The target was a YbjN domain-containing protein from the TACK group, possibly a single domain of it, with this sequence: MLSEDLVKKVKDILDGMNVRYEEGKVKDATFLISLWRTDKWDELEIDIVISPGNLVVLFSTLPVSSEGRENWLLNKNWDYNFAHFATDISGNVIVVSNIRGEDVSEELMRLSLASIIRAADDLKEAIEEESGNTIR

The starting design was a minibinder of 68 residues: MEPKEEATIERRRRTRDGEIIYTRRIFVYEDDDIITYAIEGGVSTPRGVLFRSELVLRFPKSEDFLLR

Structure prediction before any mutation:
């Protein structure tokens, strides 16, 4: 009835990947806040929202302003097959991936998470290169 | 407009310099066709608020809308 089977499936996939996460429930949606260590981020949060309407939204809100890098972000969206950059209302960069619930699989979850992580790492690397290239 | 539901998800991380608090305040709004999750996020430390975020997720209630 509700997406309880989908929630269990997603949690089983995360557990199999040894991913730490916190769970919250809000109305008919489940929020899983997963925690990742990547090449560029000591701790990257990836939110996984399992919603009414059989949709899974994965996103990471980054503490990085989109101001002044909008064209870079748009151009980089050609580089990621299972995620894309966007902005939140506050102007922070986010990385988003959407999966239809019936399409959820371990393979697709891995592709989506990997795309989010790669995009987040690429952004941080670009910021670090800007600092290195523009230090006076 | 009043939300149908409000919740808070909070995570705390202990560091050598004190506690970092990650928050998500989630407000739910709903009409006949769409359910909306407005998420106010924040990160704070003992020295103050590091950043704030605001995101709105809008989900059609029907799968058919998502496929069109």
């Amino acid at each position: 009835m509700l997406s309880e089977d989908l929630v269990k499936k997603v949690k089983d996939i995360l557990d199999g990947m040894n991913v730490r996460y916190e769970e919250g429930k809000v109305k008919d949606a489940t929020f899983l806040i997963s925690l990742w260590r990547t090449d560029k981020w000591d701790e990257l949060e990836i939110d996984i929202v399992i919603s009414p309407g059989n949709l899974v939204v994965l996103f990471s809100t980054l503490p990085v302003s989109s101001e002044g890098r909008e064209n870079w972000l748009l151009n980089k969206n050609w580089d990621y097959n299972f995620a894309h950059f966007a902005t939140d209302i506050s102007g922070n960069v986010i990385v988003v991936s959407n999966i239809r619930g019936e399409d959820v699989s371990e393979e697709l979850m891995r592709l989506s998470l990997a795309s989010i992580i790669r995009a987040a790492d690429d952004l941080k690397e670009a910021i670090e290169e800007e600092s290195g290239n523009t230090i006076r | 407009m009043e939300p149908k539901e409000e919740a808070t998800i909070e995570r705390r991380r202990r560091t050598r310099d004190g506690e970092i608090i990650y928050t998500r305040r989630i407000f739910v709004y709903e009409d006949d066709d769409i359910i909306t999750y407005a998420i106010e996020g924040g990160v704070s430390t003992p020295r103050g608020v590091l950043f704030r975020s605001e995101l709105v997720l809008r989900f059609p209630k029907s799968e058919d809308f998502l496929l069109r």

The site lay mostly on the target's strands. It offered hydrophobic side chains such as V26, F31, I33, L35 and V49, acidic ones at E43, E45 and D47, and loops carrying K27 and I89. The binder met this surface mainly with four strands of its own.

Every structure and every effect on binding described here was computed, and none was measured. In each round, a script made replacements in the parent sequence, the best design up to that point, and the variant was compared with that parent.

## Round 1: I39T+E63K

We began with binder I39, in the third strand, which rested on target F31, and binder E63, in the helix, which touched target N54 near the like-charged E102. The variant I39T+E63K scored about level with the parent sequence and was set aside.

T39 only grazed F31, K63 found no lasting partner, and small contacts came and went elsewhere. Relief of charge repulsion may have offset the lost packing, or neither change may have mattered much.

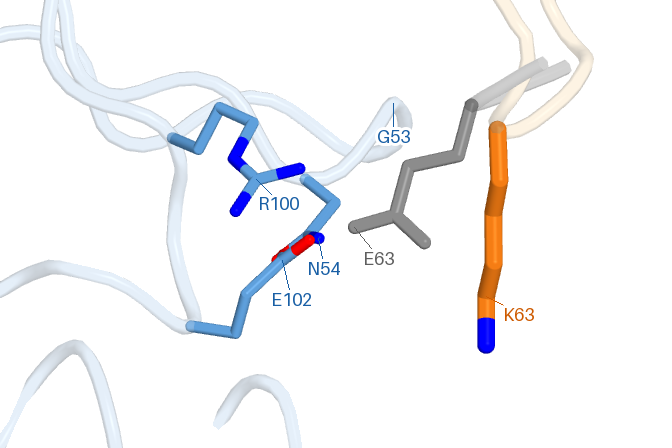
E63K is shown near target N54, R100 and E102, with the old side chain in gray, the new one in orange and target residues in blue. Throughout, dashed lines are the polar contacts of just the one model drawn; the description keeps to bonds found in a majority of the models.

## Round 2: F51Y

F51Y added a hydroxyl to a ring in the binder's fourth strand that lay against target P63. The result was a predicted loss, so the phenylalanine stayed.

The variant could not be placed on the target with confidence, which left no contacts to interpret. Perhaps this spot had little room for a larger, more polar ring, but that was only a guess.

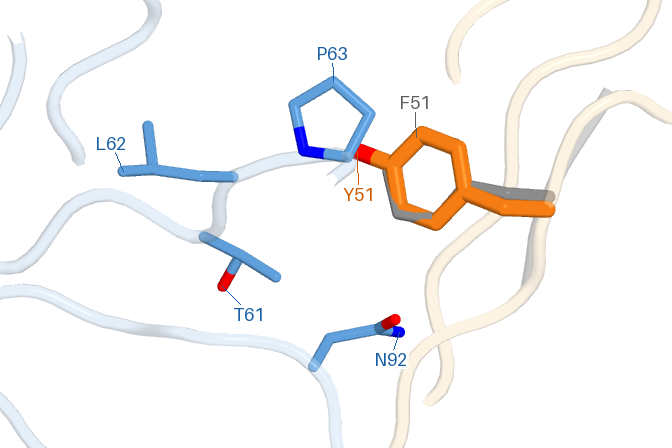
F51Y is shown with target T61, L62, P63 and N92.

## Round 3: R11Y

In the first strand, binder R11 touched target L35 and formed salt bridges with E43 and E45. Replacing it with tyrosine brought a predicted gain, and R11Y entered the parent sequence.

Y11 lay against target Y21, E22, I33 and L35. Elsewhere, binder Y22 picked up target L35, binder Y37 reached target K27, and binder F51 reached target T61. A broad ring covering hydrophobic surface was apparently worth more than the salt bridges, which tend to contribute little when exposed to water.

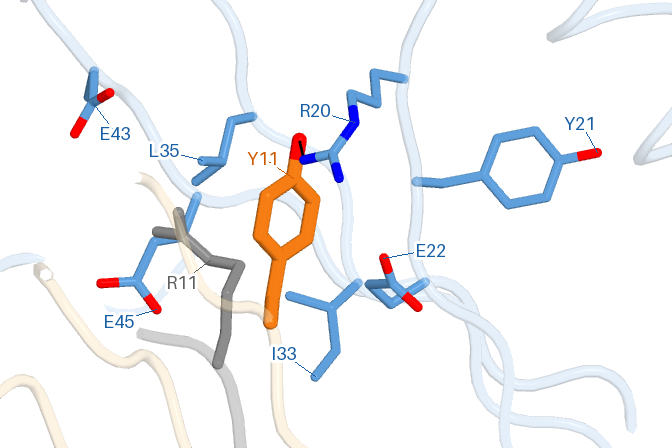
R11Y is shown among target Y21, E22, I33, L35, E43 and E45.

## Round 4: Y37F

Binder Y37, in the third strand, touched target V26, K27, A29 and F31, and Y37F removed only its hydroxyl. This variant scored below the parent sequence and was dropped.

F37 kept the hydrophobic partners but lost K27. The hydroxyl probably helped the side chain reach that target loop.

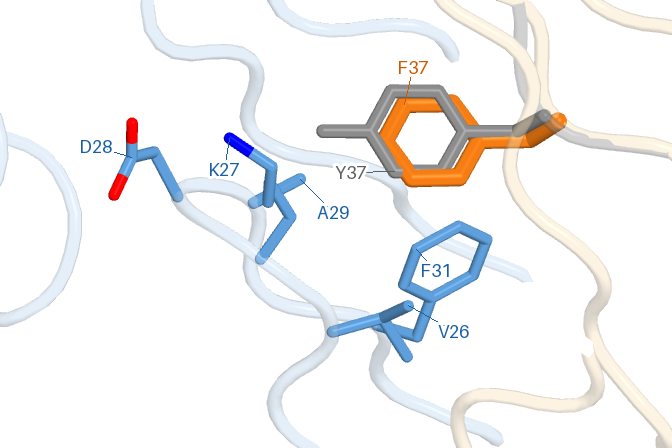
Y37F is shown beside target V26, K27, A29 and F31.

## Round 5: E10Q+Y11L

Next came E10Q+Y11L, in the first strand. Binder E10 merely brushed target E22, while Y11 covered target Y21, E22, I33 and L35. A predicted loss followed, and neither replacement was kept.

Q10 remained just as peripheral. L11 held on to E22, I33 and L35 but fell short of Y21, and binder Y37 lost target K27. The missing ring was the likelier cause, although the pairing prevented a firm assignment.

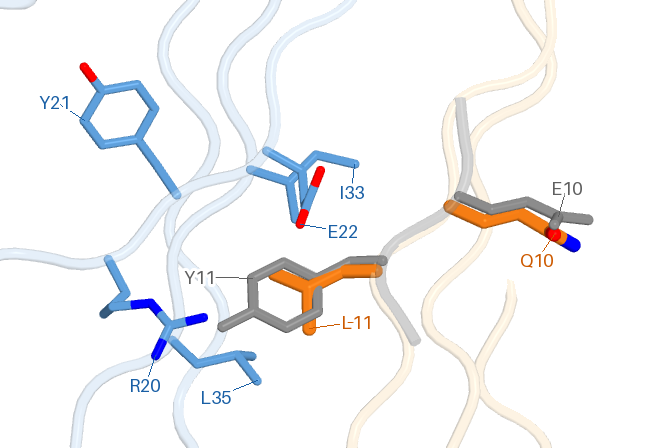
Y11L and E10Q are shown near target Y21, E22, I33 and L35.

## Round 6: Y11V+F51I

Y11V+F51I exchanged two binder rings for branched aliphatic side chains. Y11 had spanned target Y21, E22, I33 and L35, and F51 by then met target T61, L62, P63 and N92. The pair scored far below the parent sequence, which remained as it was.

V11 reached only E22 and I33, I51 reached only P63, and binder E5 slipped off target V26. Thinner packing in separate parts of the interface plausibly explained the large drop, though each replacement's share was unknown.

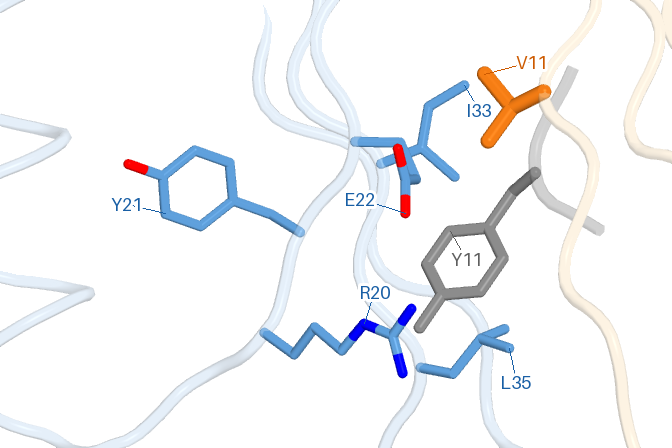
Y11V is shown with target Y21, E22, I33 and L35.

## Round 7: D17E+E54R

Binder D17 sat in a loop with no regular target partner. Binder E54, in the fourth strand, lay against target I89 and made hydrogen bonds through its backbone to D88 and I89. With D17E+E54R the design scored above the parent sequence, and both replacements were carried forward.

E17 still had no steady partner, while R54 kept the backbone bonds and gave up the packing on I89. These contacts did not explain the gain. Removing a negative charge near target D88 might have helped, but no salt bridge appeared and neither replacement was tested alone.

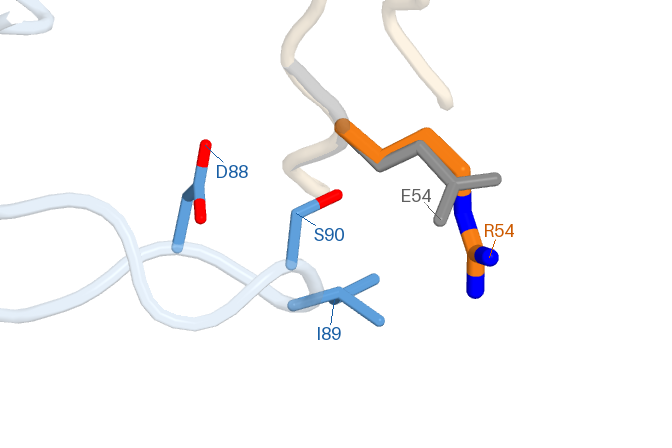
E54R is shown next to target D88, I89 and S90.

## Round 8: I20T+R52E

In the second strand, binder I20 made only glancing contact with target E43. In the fourth, binder R52 bonded through its backbone to target N92. I20T+R52E gave a predicted loss and went no further.

Both contacts survived, so they offered no explanation. T20 could have weakened the binder's own packing, or the added negative charge could have been unwelcome on an acidic target.

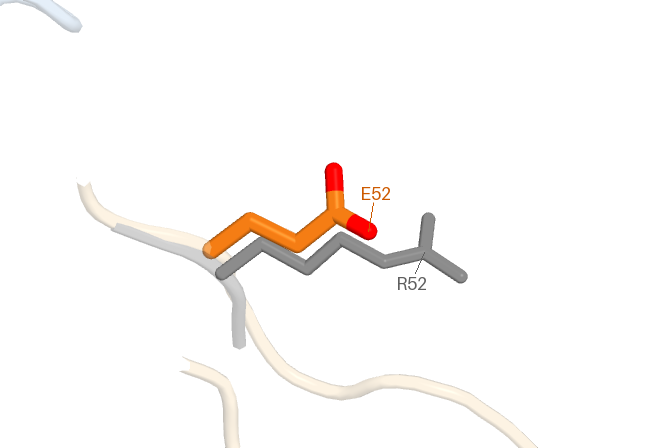
R52E is shown with no target residue close enough to be drawn.

## Round 9: I26R+E30Q

I26R+E30Q altered the second strand, where binder I26 sat on target V26 and F31, and binder E30 formed a salt bridge with target K27. The predicted loss was large, and the variant was discarded.

R26 hardly touched V26, Q30 hardly touched K27, and the binder shifted on the target. Binder R25 now met target F31, I33 and E45, while binder A7, I9 and Y11 lost target V26, F31 and Y21, respectively. Putting a charge on a hydrophobic patch probably unseated the binder, and losing the salt bridge may have added to the damage.

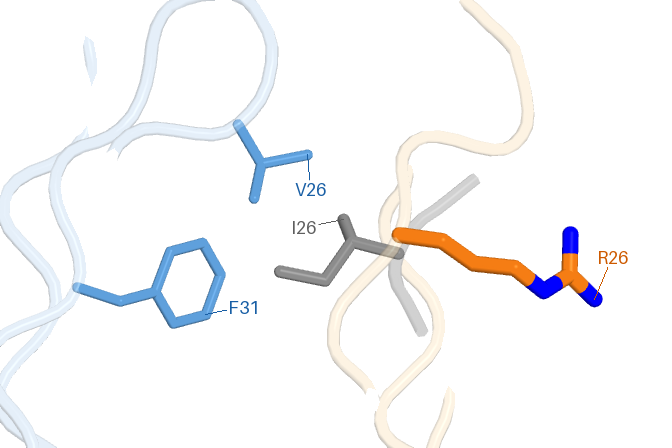
I26R is shown facing target V26 and F31.

## Round 10: K4V+R24L

Binder K4, in the first strand, had no consistent target contact. Binder R24, in the second, touched target I33 and formed salt bridges with E45 and D47. K4V+R24L scored above the parent sequence and took its place.

V4 now rested on target K27, L24 lay against I33 and D47, and binder Y22 added packing on target E43. As at position 11, a predicted gain accompanied the exchange of a salt-bridging arginine for a largely nonpolar side chain beside I33. Better hydrophobic packing was a reasonable inference, but the credit could have belonged to either replacement.

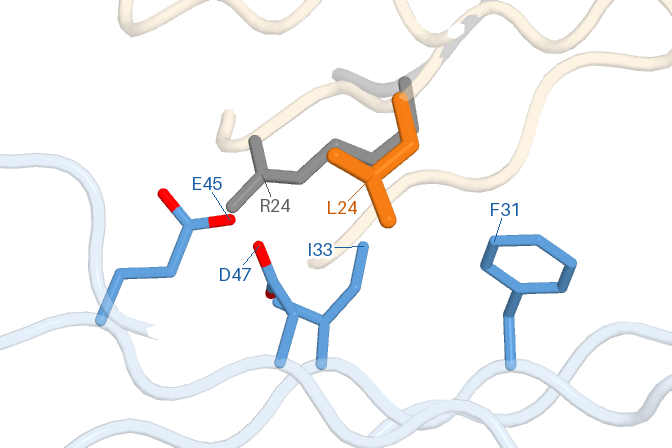
R24L is shown with target F31, I33, E45 and D47.

## Round 11: Y22H

Binder Y22, in the second strand, lay on target L35, E43 and E45 and hydrogen-bonded to E43. Y22H made no clear difference to the prediction, so the parent sequence kept its tyrosine.

H22 preserved those contacts and added a hydrogen bond to E45, while binder R13 lost target L35. Either polar ring seemed able to serve at this boundary between hydrophobic and acidic surface.

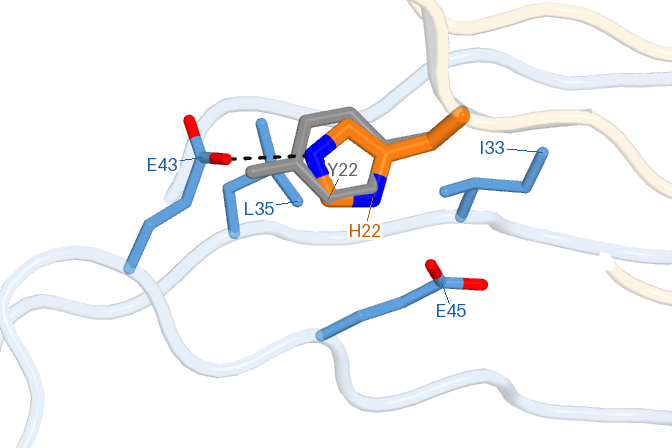
Y22H is shown beside target L35, E43 and E45.

## Round 12: I9V+R52E

I9V+R52E shortened binder I9, which touched target G24, F31 and I33, and reversed the charge of binder R52, whose backbone bonded to target N92. The variant scored about the same as the parent sequence and was not adopted.

V9 lost F31, E52 kept the backbone bond, and binder Y37 gained a hydrogen bond to the backbone of target K27, possibly in compensation. This cast some suspicion on I20T for the loss in round 8, although the parent sequence had changed in between.

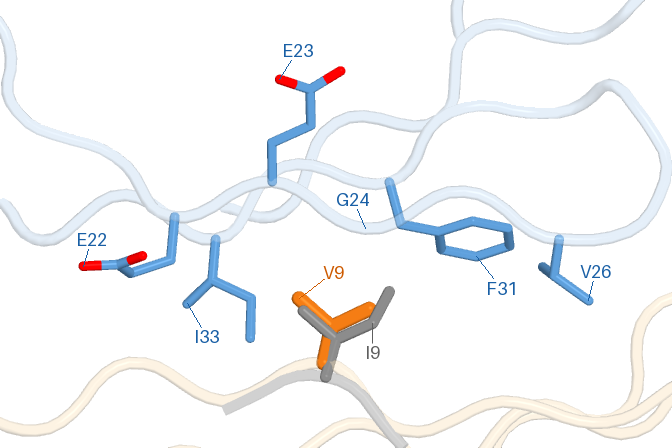
I9V is shown with target G24, V26, F31 and I33.

## Round 13: L24Y

L24Y put an aromatic ring where binder L24 had met target I33 and D47. It scored far below the parent sequence, and the leucine was retained.

Y24 touched I33, E45 and D47 and hydrogen-bonded to both acids, while binder R13 lost target L35. The contacts alone did not account for so large a drop. A rigid ring may have crowded a space that leucine or flexible arginine could occupy. Here, extra hydrogen bonds were no guide to predicted binding.

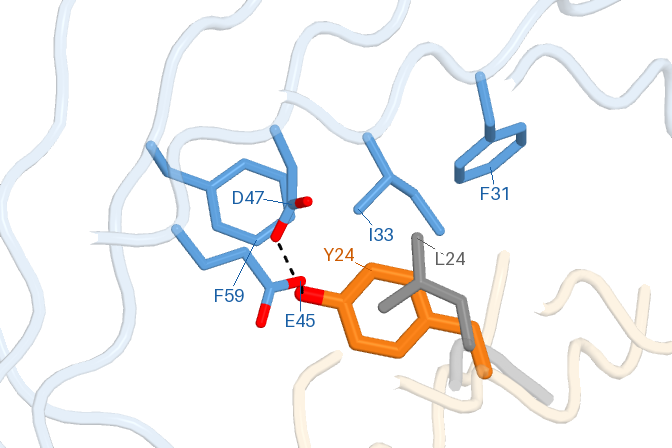
L24Y is shown among target F31, I33, E45, D47 and F59.

## Round 14: E10V+L67Y

Binder E10 only skimmed target E22 and I33, and binder L67, in the helix, had no stable contact with the target. E10V+L67Y produced neither a predicted gain nor a predicted loss, and the parent sequence stood.

V10 skimmed the same residues, and Y67 found no partner. Both positions were probably too peripheral for their chemistry to matter much.

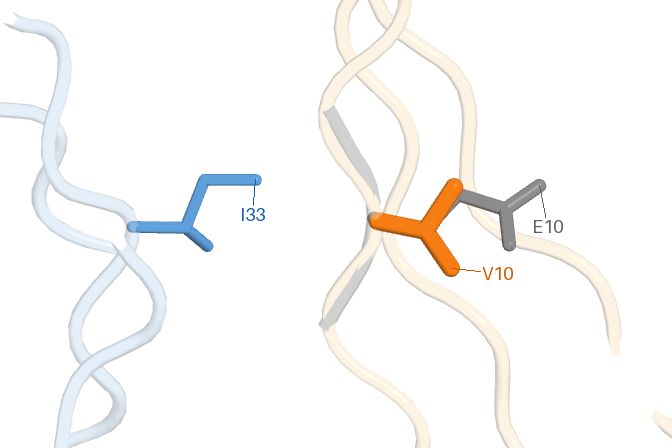
E10V is shown near target I33.

## Round 15: E6K+Y22H

E6K+Y22H paired a charge reversal at binder E6, which had no steady target contact, with histidine in place of Y22, which lay on target L35, E43 and E45 and bonded to E43. The prediction was essentially unchanged, and neither replacement was taken up.

K6 stayed clear of the target, and H22 again kept the packing and bonded to both glutamates. Since Y22H alone had also been neutral, the charge at position 6 appeared unimportant.

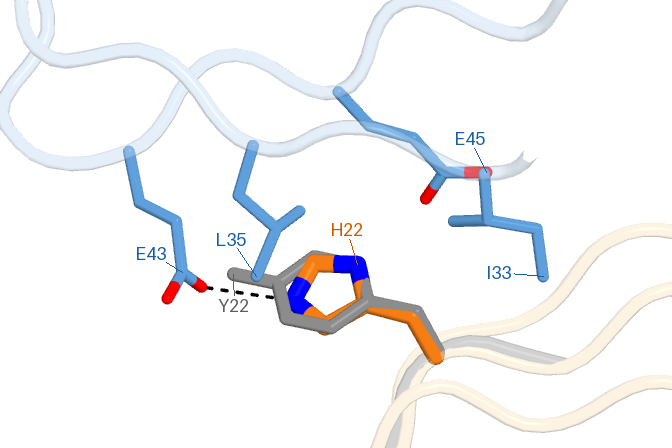
Y22H is shown with target I33, L35, E43 and E45.

## Round 16: Y37F+R54H

Y37F+R54H changed binder Y37, which touched target V26, K27, A29 and F31, and binder R54, whose backbone bonded to target D88 and I89. Together they scored on a par with the parent sequence, which was kept.

F37 again lost K27, while H54 retained the backbone bonds and added packing on I89. Because Y37F alone had given a predicted loss, H54 may have made up the difference, though the two rounds had different parents.

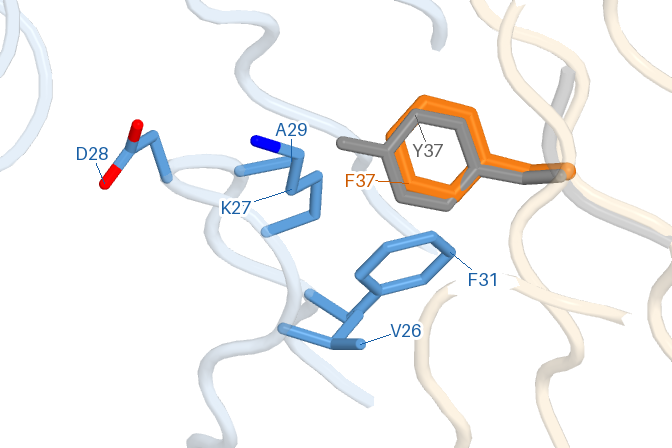
Y37F is shown against target V26, K27, A29 and F31.

## What the target wanted

The best design was the one from round 10, carrying K4V+R11Y+D17E+R24L+E54R: MEPVEEATIEYRRRTREGEIIYTLRIFVYEDDDIITYAIEGGVSTPRGVLFRSRLVLRFPKSEDFLLR

It scored far above the starting design, and its interface was predicted with confidence.

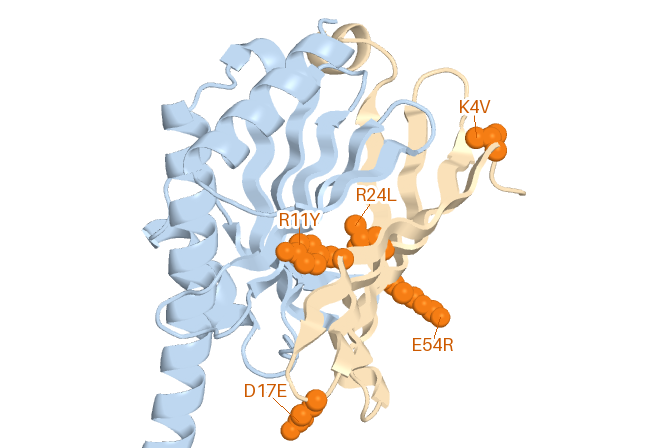
The final complex is shown with the target in pale blue, the binder in pale orange and the side chains that differ from the start as orange spheres.

Above all, the predictions favored well-fitted hydrophobic cover over target V26, F31, I33 and L35. That meant tyrosine at binder position 11, reaching target Y21, and a compact leucine at 24. Designs that fared well also kept isoleucine at 26, tyrosine at 37 and an acid at 30 facing target K27, which the valine at 4 touched too. Binder position 22 accepted either tyrosine or histidine beside the target's glutamates.

Along the binder's fourth strand, the predictions favored phenylalanine at 51, against target T61 to P63. Positions 52 and 54 bonded through their backbones and accepted varied side chains, with a tentative preference against an acid at 54. Binder L55, V56, L57 and F59 supplied further hydrophobic packing but were never varied.

The replacements to avoid, by these predictions, were tyrosine at binder positions 24 and 51 and, on its own, phenylalanine at 37. Smaller aliphatic side chains at 11 or 51 and a charge at 26 also looked unfavorable, though they were tested only in pairs. Across this site, the fit of a side chain seemed to count for more than the salt bridges or hydrogen bonds it could offer.